Researcher: The target is a DUF1653 domain-containing protein from Clostridium: MREIKYPAIYKHFKNNYYAVMSVSNLKSNKDSCEGCNKLTAYHTELNKNIDIYKKDNKYFHNETSDKTLVLYKALYDDKGIYARPLEMFISKVDKSKYSDAKQEFRFELID
The starting antibody Fv is: VH: EVQLVESGGGLVQPGGSLRLSCAASGFHSFDVDLDWVRQAPGKGLEWVADVDTDTLTAIYNQRFKGRFTLSVDRSKNTLYLQMNSLRAEDTAVYYCARESHHDNILFYWGQGTLVTVSS VL: DIQMTQSPSSLSASVGDRVTITCKASQDIGGDLAWYQQKPGKAPKLLIYSNDYLFTGVPSRFSGSGSGTDFTLTISSLQPEDFATYYCQQGDYGPVTFGQGTKVEIK

This is the structural model for those sequences.
């Protein structure tokens, strides 16, 4: 599985830039929401806001079955935090659909 | 809440044309991939086409050989399917669907609009 | 184009039964498979994506498994609302293609 670096800047193959801040993991039974800070992220595939819980510099979620969500913001506006399933964030560009795309991956690290 | 509402279905004679609409709402941005999928009465699902609403890149099922064309009105968040040279076998419920950014999985579906091609 | 073949075409089952539906791809598609449920007169609804990820709001009695060319949808304990037609789908390789469907009927 391709690894991601964060915090870091990524370029989407459609030429927009994003800051990846962290990842959120699916809540386990040993995670507790007591004493957690809460933030809201927009799930890009479900097209709805979800809660992300932060405790001890870790993020987790429980409203979806995603194992890992990538938390990121657009650099071209201030419309909040996005959450995208890790497997979709690290995926390749479909070259049969986007035959002129220069990037191999949908999001590529800058630097 | 995501909503996809199809319209424009109806009765049309063979050789005729019809334009279907899919009004989309509930997206944080209209940077999504949308599909048309059809289902003939009593039959399975058949993919018709998709479009990336940001780049306007469209892919068609070759079975329709240029008879069907997608277009997008971004100001109205509306996808259109122009169907020409219609045949009896094009009789189906036509669904609009939202496609994932990977694997082309159809997360949300409209309720469909019925197209009947009959003399 | 990748052909998706479902088995069986139909089955009869009772409430509480364990139901298994299979889907076979004509070539290796990795784990890029979805399952849909469709009731008469209604649009399909996504159940499972990326082989084994449960879509939001789908009961935990539904599960997906498999990889490569052979995939399985399992309903661990059939409920009255699960009598429907089920479709598998791939979309990562060429045009989107669906299986022909499996109708689950009350016994």
Where do they meet?

Modeller: The site spans the target's Tyr42 to Lys48 stretch, helical Glu87 and Met88, and loop residues including Lys14, Lys97 and Tyr98. All structures here are computed, and every effect on binding is a prediction from the modelled interface, not a measurement. Numbering runs sequentially along each chain. Antibody residues are marked heavy or light; the rest are the target's.

Researcher: What does heavy His102Asp do? The CDR-H3 histidine rests against Met88 and Ser91.

Modeller: It is expected to help, and becomes the running best. Aspartate keeps those neighbours, hydrogen-bonds to Ser91 and reaches Arg106. A smaller polar side chain probably fits better here.

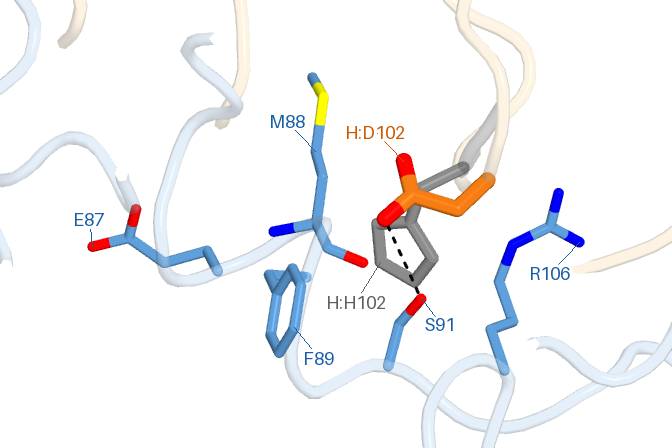
Heavy His102Asp near Met88, Ser91 and Arg106, with the old side chain gray, the new one orange and target residues blue. Here and below, any dashes link polar atoms that lie close in one sampled model; the text goes by what most predictions agree on, which may be fewer bonds.

Researcher: And heavy His28Thr + His101Leu? His28, in CDR-H1, lies against Tyr42 and Tyr82, with a backbone hydrogen bond to Tyr42. His101, in CDR-H3, touches Thr44 and bonds to Glu45 and Arg106.

Modeller: The pair is predicted to be harmful. Threonine keeps only the Tyr42 packing, and leucine only the backbone bond to Arg106. Either loss could be responsible.

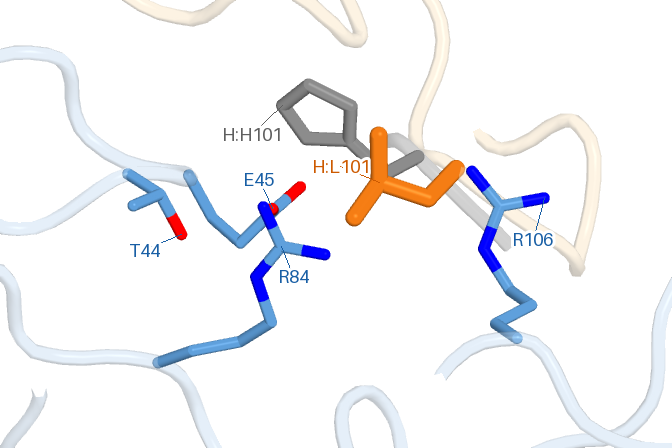
Heavy His101Leu beside Thr44, Glu45, Arg84 and Arg106.

Researcher: What about light Gly31Ser, at a CDR-L1 position with no lasting target contact?

Modeller: It is predicted to be harmless, but no gain, so glycine stays. Serine doesn't engage the target either.

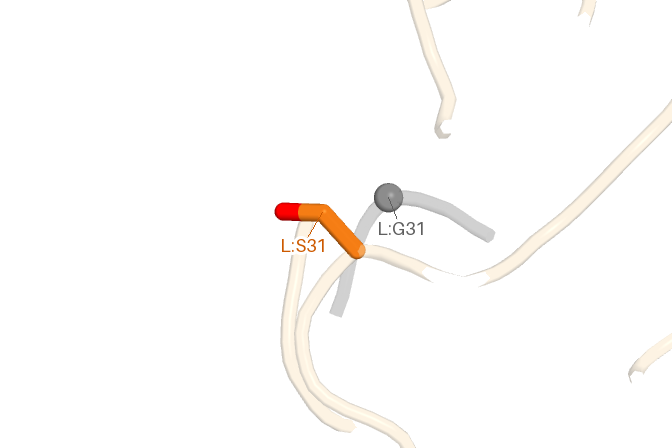
Light Gly31Ser, with no target residue near enough to draw.

Researcher: Suppose heavy His28Thr comes alone, replacing the ring against Tyr42 and Tyr82?

Modeller: That is expected to hurt badly, and no reliable bound arrangement emerges. A short, branched threonine probably cannot replace a flat ring between tyrosines. Why it fares less badly alongside heavy His101Leu is unexplained.

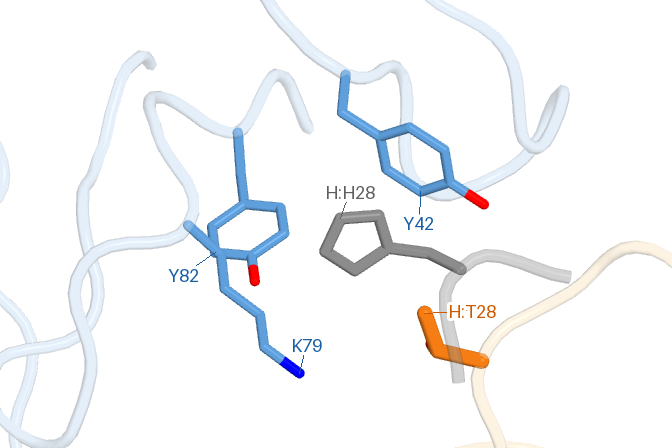
Heavy His28Thr with Tyr42, Lys79 and Tyr82.

Researcher: How does light Tyr53Ser fare? This CDR-L2 tyrosine leans on Asp66 and hydrogen-bonds to Glu87.

Modeller: It is predicted to be helpful and joins the running best. Serine only grazes Ser65 and Asp66, but light Tyr49 now packs against Asp66, light Asp52 forms a salt bridge with Lys67, and heavy Ser100 meets Met88. Although heavy Arg98 loses its Asn47 bond, removing the ring may let neighbours settle closer.

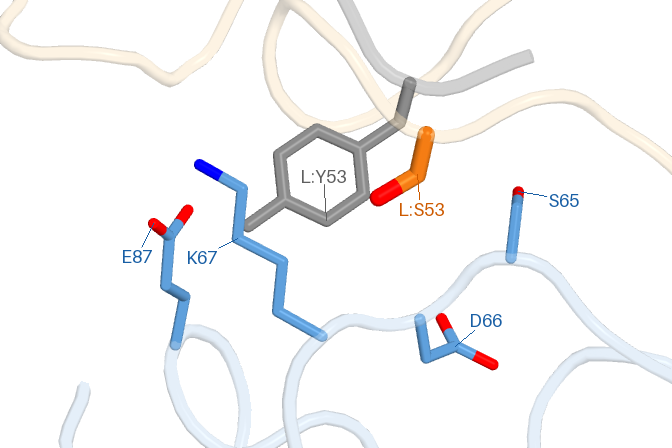
Light Tyr53Ser near Ser65, Asp66, Lys67 and Glu87.

Researcher: Nearby, light Phe55 sits against Leu46. What happens with light Phe55Tyr?

Modeller: The swap is expected to hurt, so phenylalanine stays. Tyrosine still meets Leu46, and hydrogen bonds appear elsewhere, so the contacts don't explain it. Perhaps a hydroxyl is poorly accommodated beside this hydrophobic residue.

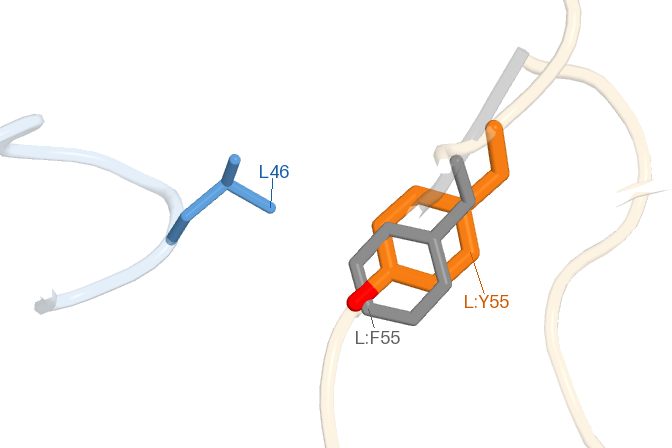
Light Phe55Tyr against Leu46.

Researcher: Take light Ser53Asn + Phe55Trp + Thr56Asn. Ser53 skims Ser65 and Asp66, Phe55 contacts Leu46, and Thr56 brushes Leu46 and Lys48.

Modeller: Together they are predicted to be harmful. Tryptophan adds Glu45 packing and a backbone bond to Ser65, and light Asn56 meets Leu46. However, heavy Phe107 and Tyr108 lose Leu46, and heavy Arg98 stops packing on Glu45. The bulkier loop may be displacing the heavy chain.

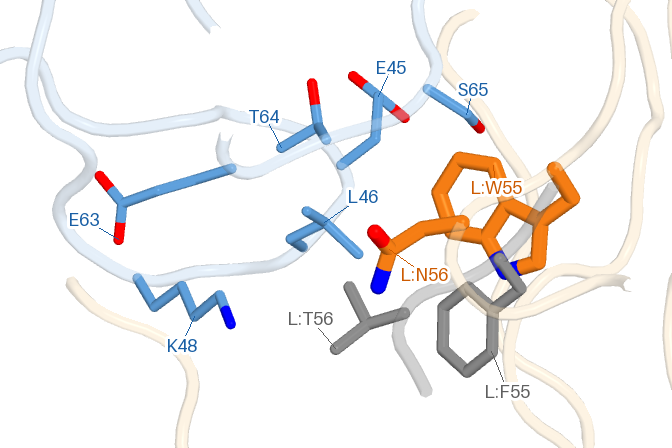
Light Thr56Asn + Phe55Trp near Glu45, Leu46, Lys48 and Ser65.

Researcher: What of heavy Asp103Ser with light Asp32Trp + Tyr93Lys? Heavy Asp103 touches Met88, while the light residues, in CDR-L1 and CDR-L3, have no regular partner.

Modeller: This set is expected to help, and all three are carried forward. Tryptophan covers Glu87, Met88 and Ser91, serine hardly reaches Met88, and lysine makes no stable contact. Heavy Ser100 trades Met88 for a hydrogen bond to Glu45. A broad ring on the helix is a plausible reason, though no swap is isolated.

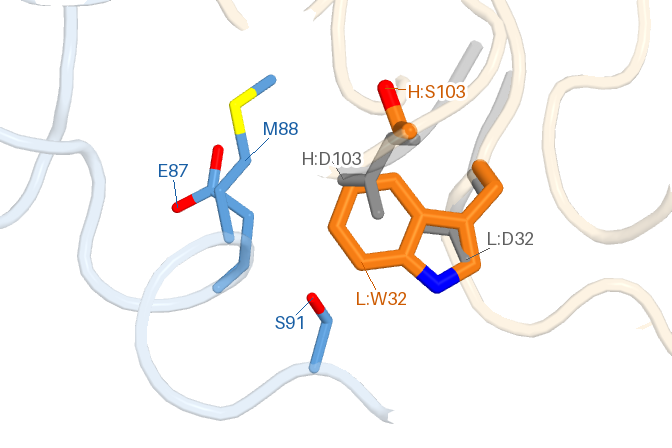
Light Asp32Trp and heavy Asp103Ser beside Glu87, Met88 and Ser91.

Researcher: In CDR-H2, heavy Thr57 lies along Lys97. Does heavy Thr57Ile matter?

Modeller: It is predicted to be neutral and isn't kept. Isoleucine reaches Tyr98 as well, but the extra packing apparently adds little.

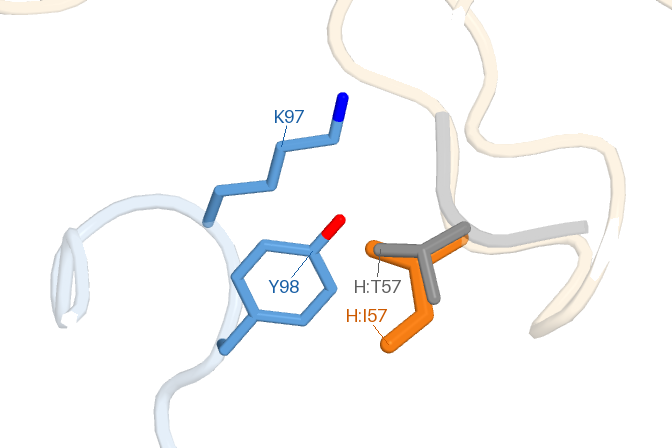
Heavy Thr57Ile next to Lys97 and Tyr98.

Researcher: Consider heavy Asp52Asn + Ser100Phe + Phe107Gly. Asp52, in CDR-H2, forms a salt bridge with Lys14 and bonds to Tyr98. In CDR-H3, Ser100 bonds to Glu45, and Phe107 contacts Glu45, Leu46 and Met88.

Modeller: The combination is predicted to be very harmful, leaving no trustworthy model of the complex. It removes a charge, enlarges a small polar residue and deletes a ring, and any of these could contribute.

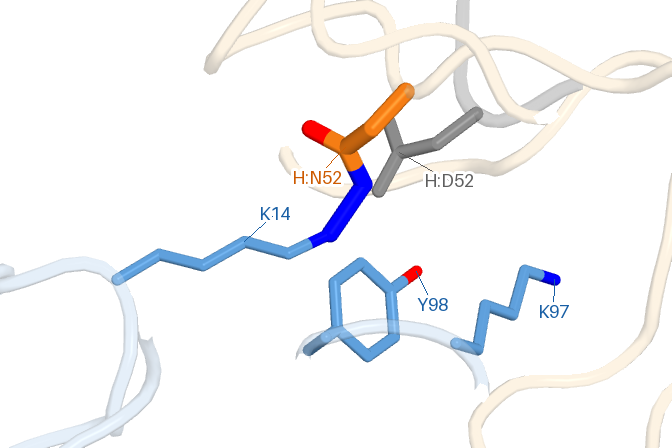
Heavy Asp52Asn with Lys14, Lys97 and Tyr98.

Researcher: And heavy Asp52Gln by itself, at that link to Lys14 and Tyr98?

Modeller: It is expected to hurt. Glutamine still packs against Tyr98 and bonds to the Lys97 backbone, but the salt bridge goes, as does heavy His28's bond to Tyr42. A short acid seems better matched to Lys14 than a longer, neutral amide.

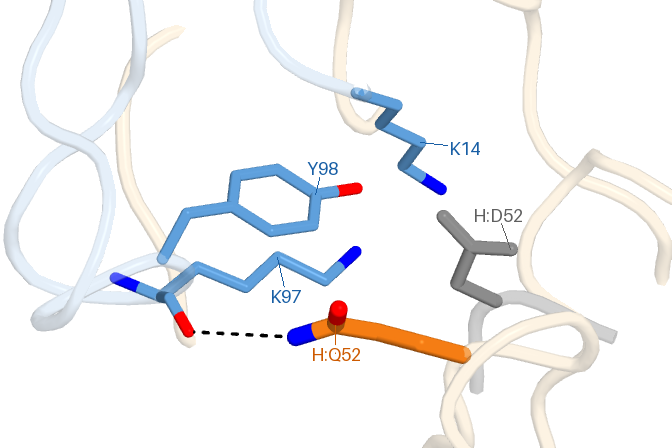
Heavy Asp52Gln among Lys14, Lys97 and Tyr98.

Researcher: How about heavy Asp31Ser + Asp102Tyr with light Gly94Ala? Heavy Asp31 pairs with Lys14. Heavy Asp102 now pairs with Arg84 and Arg106 and touches Met88, close to the like-charged Glu45. Light Gly94 grazes Asp94 and Ser96.

Modeller: These are expected to hurt severely. Serine loses Lys14, while alanine gains a backbone bond to Asp94. Tyrosine bonds to Arg84 and packs widely, reaching the target's Phe107, but forms no salt bridges. Lost charge pairing or crowding could be the cause, and the round can't separate them.

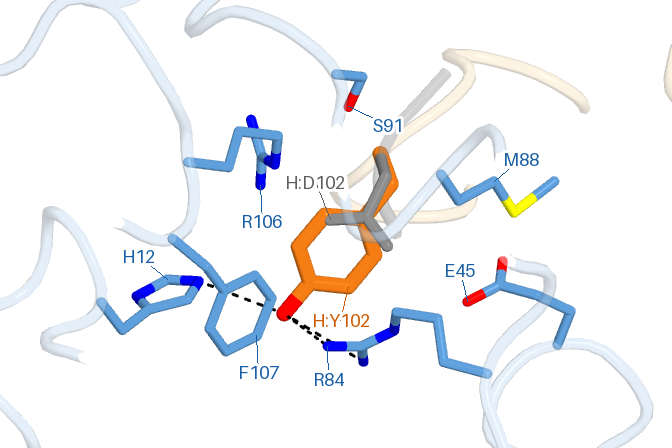
Heavy Asp102Tyr near Glu45, Arg84, Met88, Arg106 and the target's Phe107.

Researcher: What comes of heavy His101Gln + Asn104Tyr? At this point His101 has a backbone bond to Arg106, and Asn104 only just reaches Asp94.

Modeller: The pair is predicted to be helpful and enters the running best. Glutamine packs against Thr44 and Glu45, with backbone bonds to Glu45 and Arg106. Tyrosine hydrogen-bonds to Asp94 and lies against Lys97. Both appear to fill out the CDR-H3 contact surface, so neither gets sole credit.

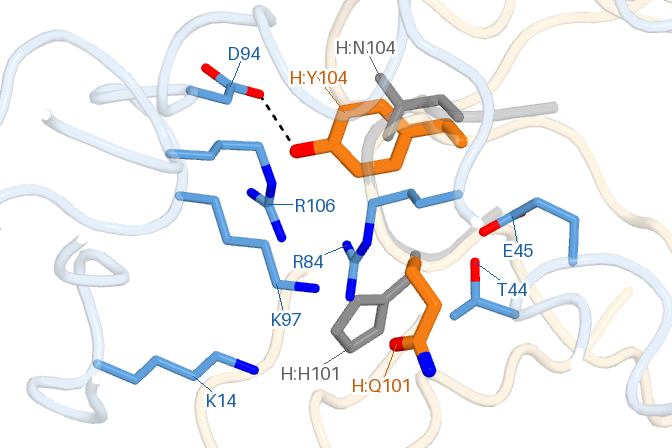
Heavy His101Gln + Asn104Tyr with Thr44, Glu45, Asp94, Lys97 and Arg106.

Researcher: And heavy Thr57Gln + Phe107Asn? Threonine now touches Lys97 and Tyr98, and phenylalanine Glu45 and Met88.

Modeller: That is predicted to be harmful. Glutamine retains only Tyr98. Asparagine bonds to the Glu45 backbone but gives up the ring's packing, and heavy Arg98 loses its bonds to the Thr44 and Glu45 backbone. The ring may brace that network, though heavy Thr57Gln could also be costly.

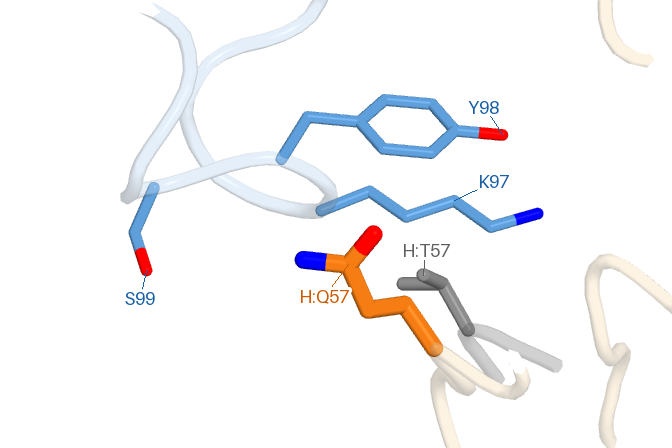
Heavy Thr57Gln near Lys97, Tyr98 and Ser99.

Researcher: Heavy Gln101 contacts Thr44, Glu45 and Arg106. What does heavy Gln101Glu change?

Modeller: It is expected to make little difference, so glutamine stays. Packing and hydrogen bonds persist. Those bonds use the antibody's backbone, which may explain why the charge is tolerated.

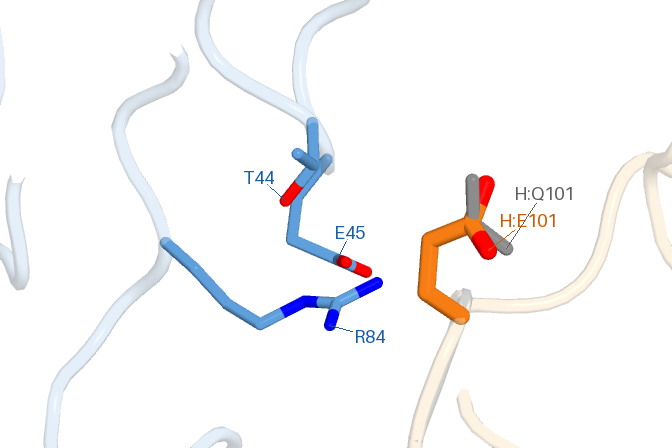
Heavy Gln101Glu beside Thr44, Glu45 and Arg84.

Researcher: What about heavy Ser100Ile, where serine hydrogen-bonds to Glu45?

Modeller: It is expected to hurt greatly. Isoleucine touches Glu45 without bonding, heavy Arg98 and Gln101 lose their packing there, and heavy Phe107 leaves Met88. A branched, nonpolar group probably crowds a spot suited to a small hydroxyl.

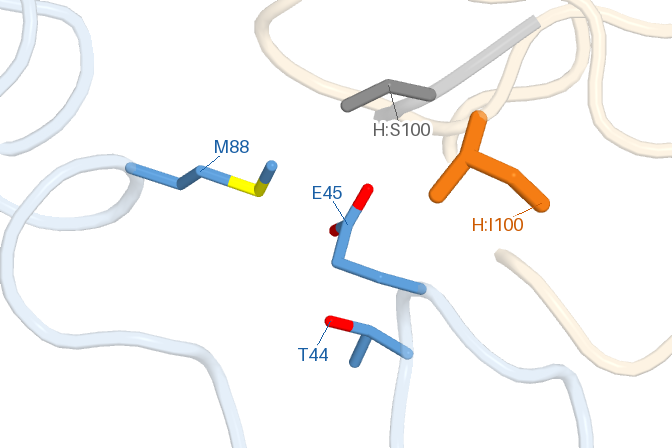
Heavy Ser100Ile with Thr44, Glu45 and Met88.

Researcher: How does heavy Asp102Ser compare, given aspartate's salt bridges to Arg84 and Arg106?

Modeller: It is predicted to be harmless, without improving matters, and aspartate remains. Serine hydrogen-bonds to Arg84 and the Met88 backbone. Those bonds, and relief from Glu45's repulsion, may offset the lost bridges. Being small and polar seems to matter more here than charge.

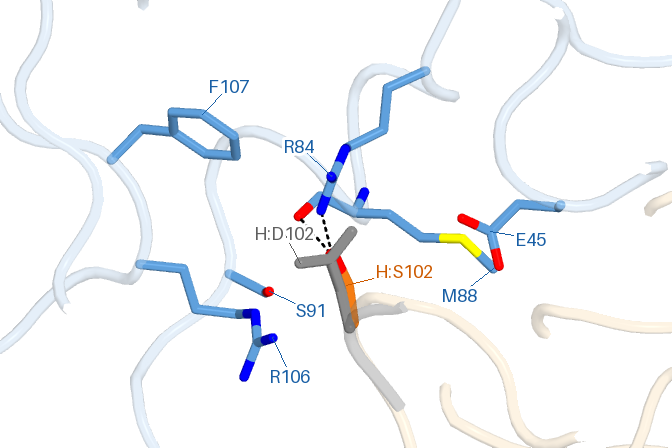
Heavy Asp102Ser near Glu45, Arg84, Met88 and Arg106.

Researcher: And heavy Phe27Met, where the CDR-H1 ring rests on Asn47?

Modeller: The predicted effect is negligible, and phenylalanine is retained. Methionine covers Asn47 too, although heavy Arg98 loses its bond to the Thr44 backbone. An aromatic ring seems optional here.

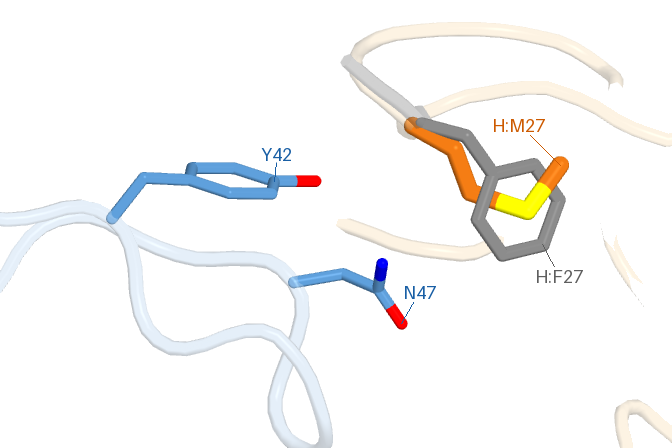
Heavy Phe27Met with Tyr42 and Asn47.

Researcher: Which design comes out best overall?

Modeller: The one with heavy His101Gln + His102Asp + Asp103Ser + Asn104Tyr and light Asp32Trp + Tyr53Ser + Tyr93Lys. It is predicted to bind far better than the start, with a confidently modelled interface.
Its sequence is: VH: EVQLVESGGGLVQPGGSLRLSCAASGFHSFDVDLDWVRQAPGKGLEWVADVDTDTLTAIYNQRFKGRFTLSVDRSKNTLYLQMNSLRAEDTAVYYCARESQDSYILFYWGQGTLVTVSS VL: DIQMTQSPSSLSASVGDRVTITCKASQDIGGWLAWYQQKPGKAPKLLIYSNDSLFTGVPSRFSGSGSGTDFTLTISSLQPEDFATYYCQQGDKGPVTFGQGTKVEIK

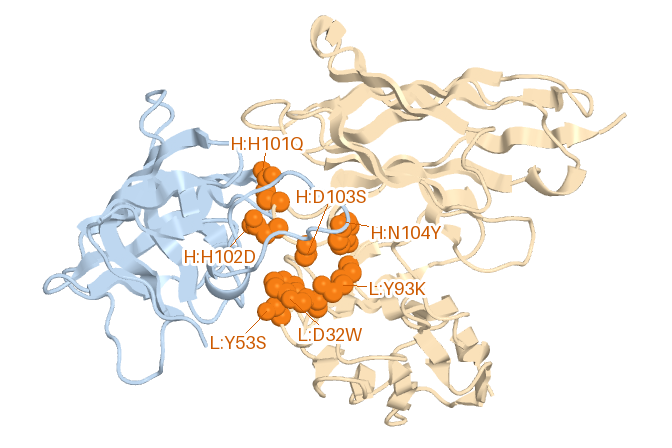
The final complex, target pale blue and antibody pale orange, with side chains that differ from the start as orange spheres.

Researcher: So what does this target want from a binder?

Modeller: The predictions favor a close fit around Glu45, with arginine at heavy 98, a small hydroxyl at heavy 100, glutamine or glutamate at heavy 101, and a small polar residue at heavy 102 facing Arg84. They favor histidine at heavy 28 against Tyr42 and Tyr82, phenylalanine at light 55 on Leu46, and a small residue at light 53. Heavy Asp52 suits Lys14, while heavy Asp33 and Asp50 pair with Lys97 in both the starting and final models.

Rings at light 32 and heavy 104 and 107 also look useful, though that evidence comes from combined swaps. Heavy 27 and 57 tolerate some variation. The models argue against bulk at heavy 100, threonine at heavy 28, a neutral amide at heavy 52 and larger rings at light 55. Above all, avoid gaining a local contact at the expense of the neighbours holding Glu45 and Leu46.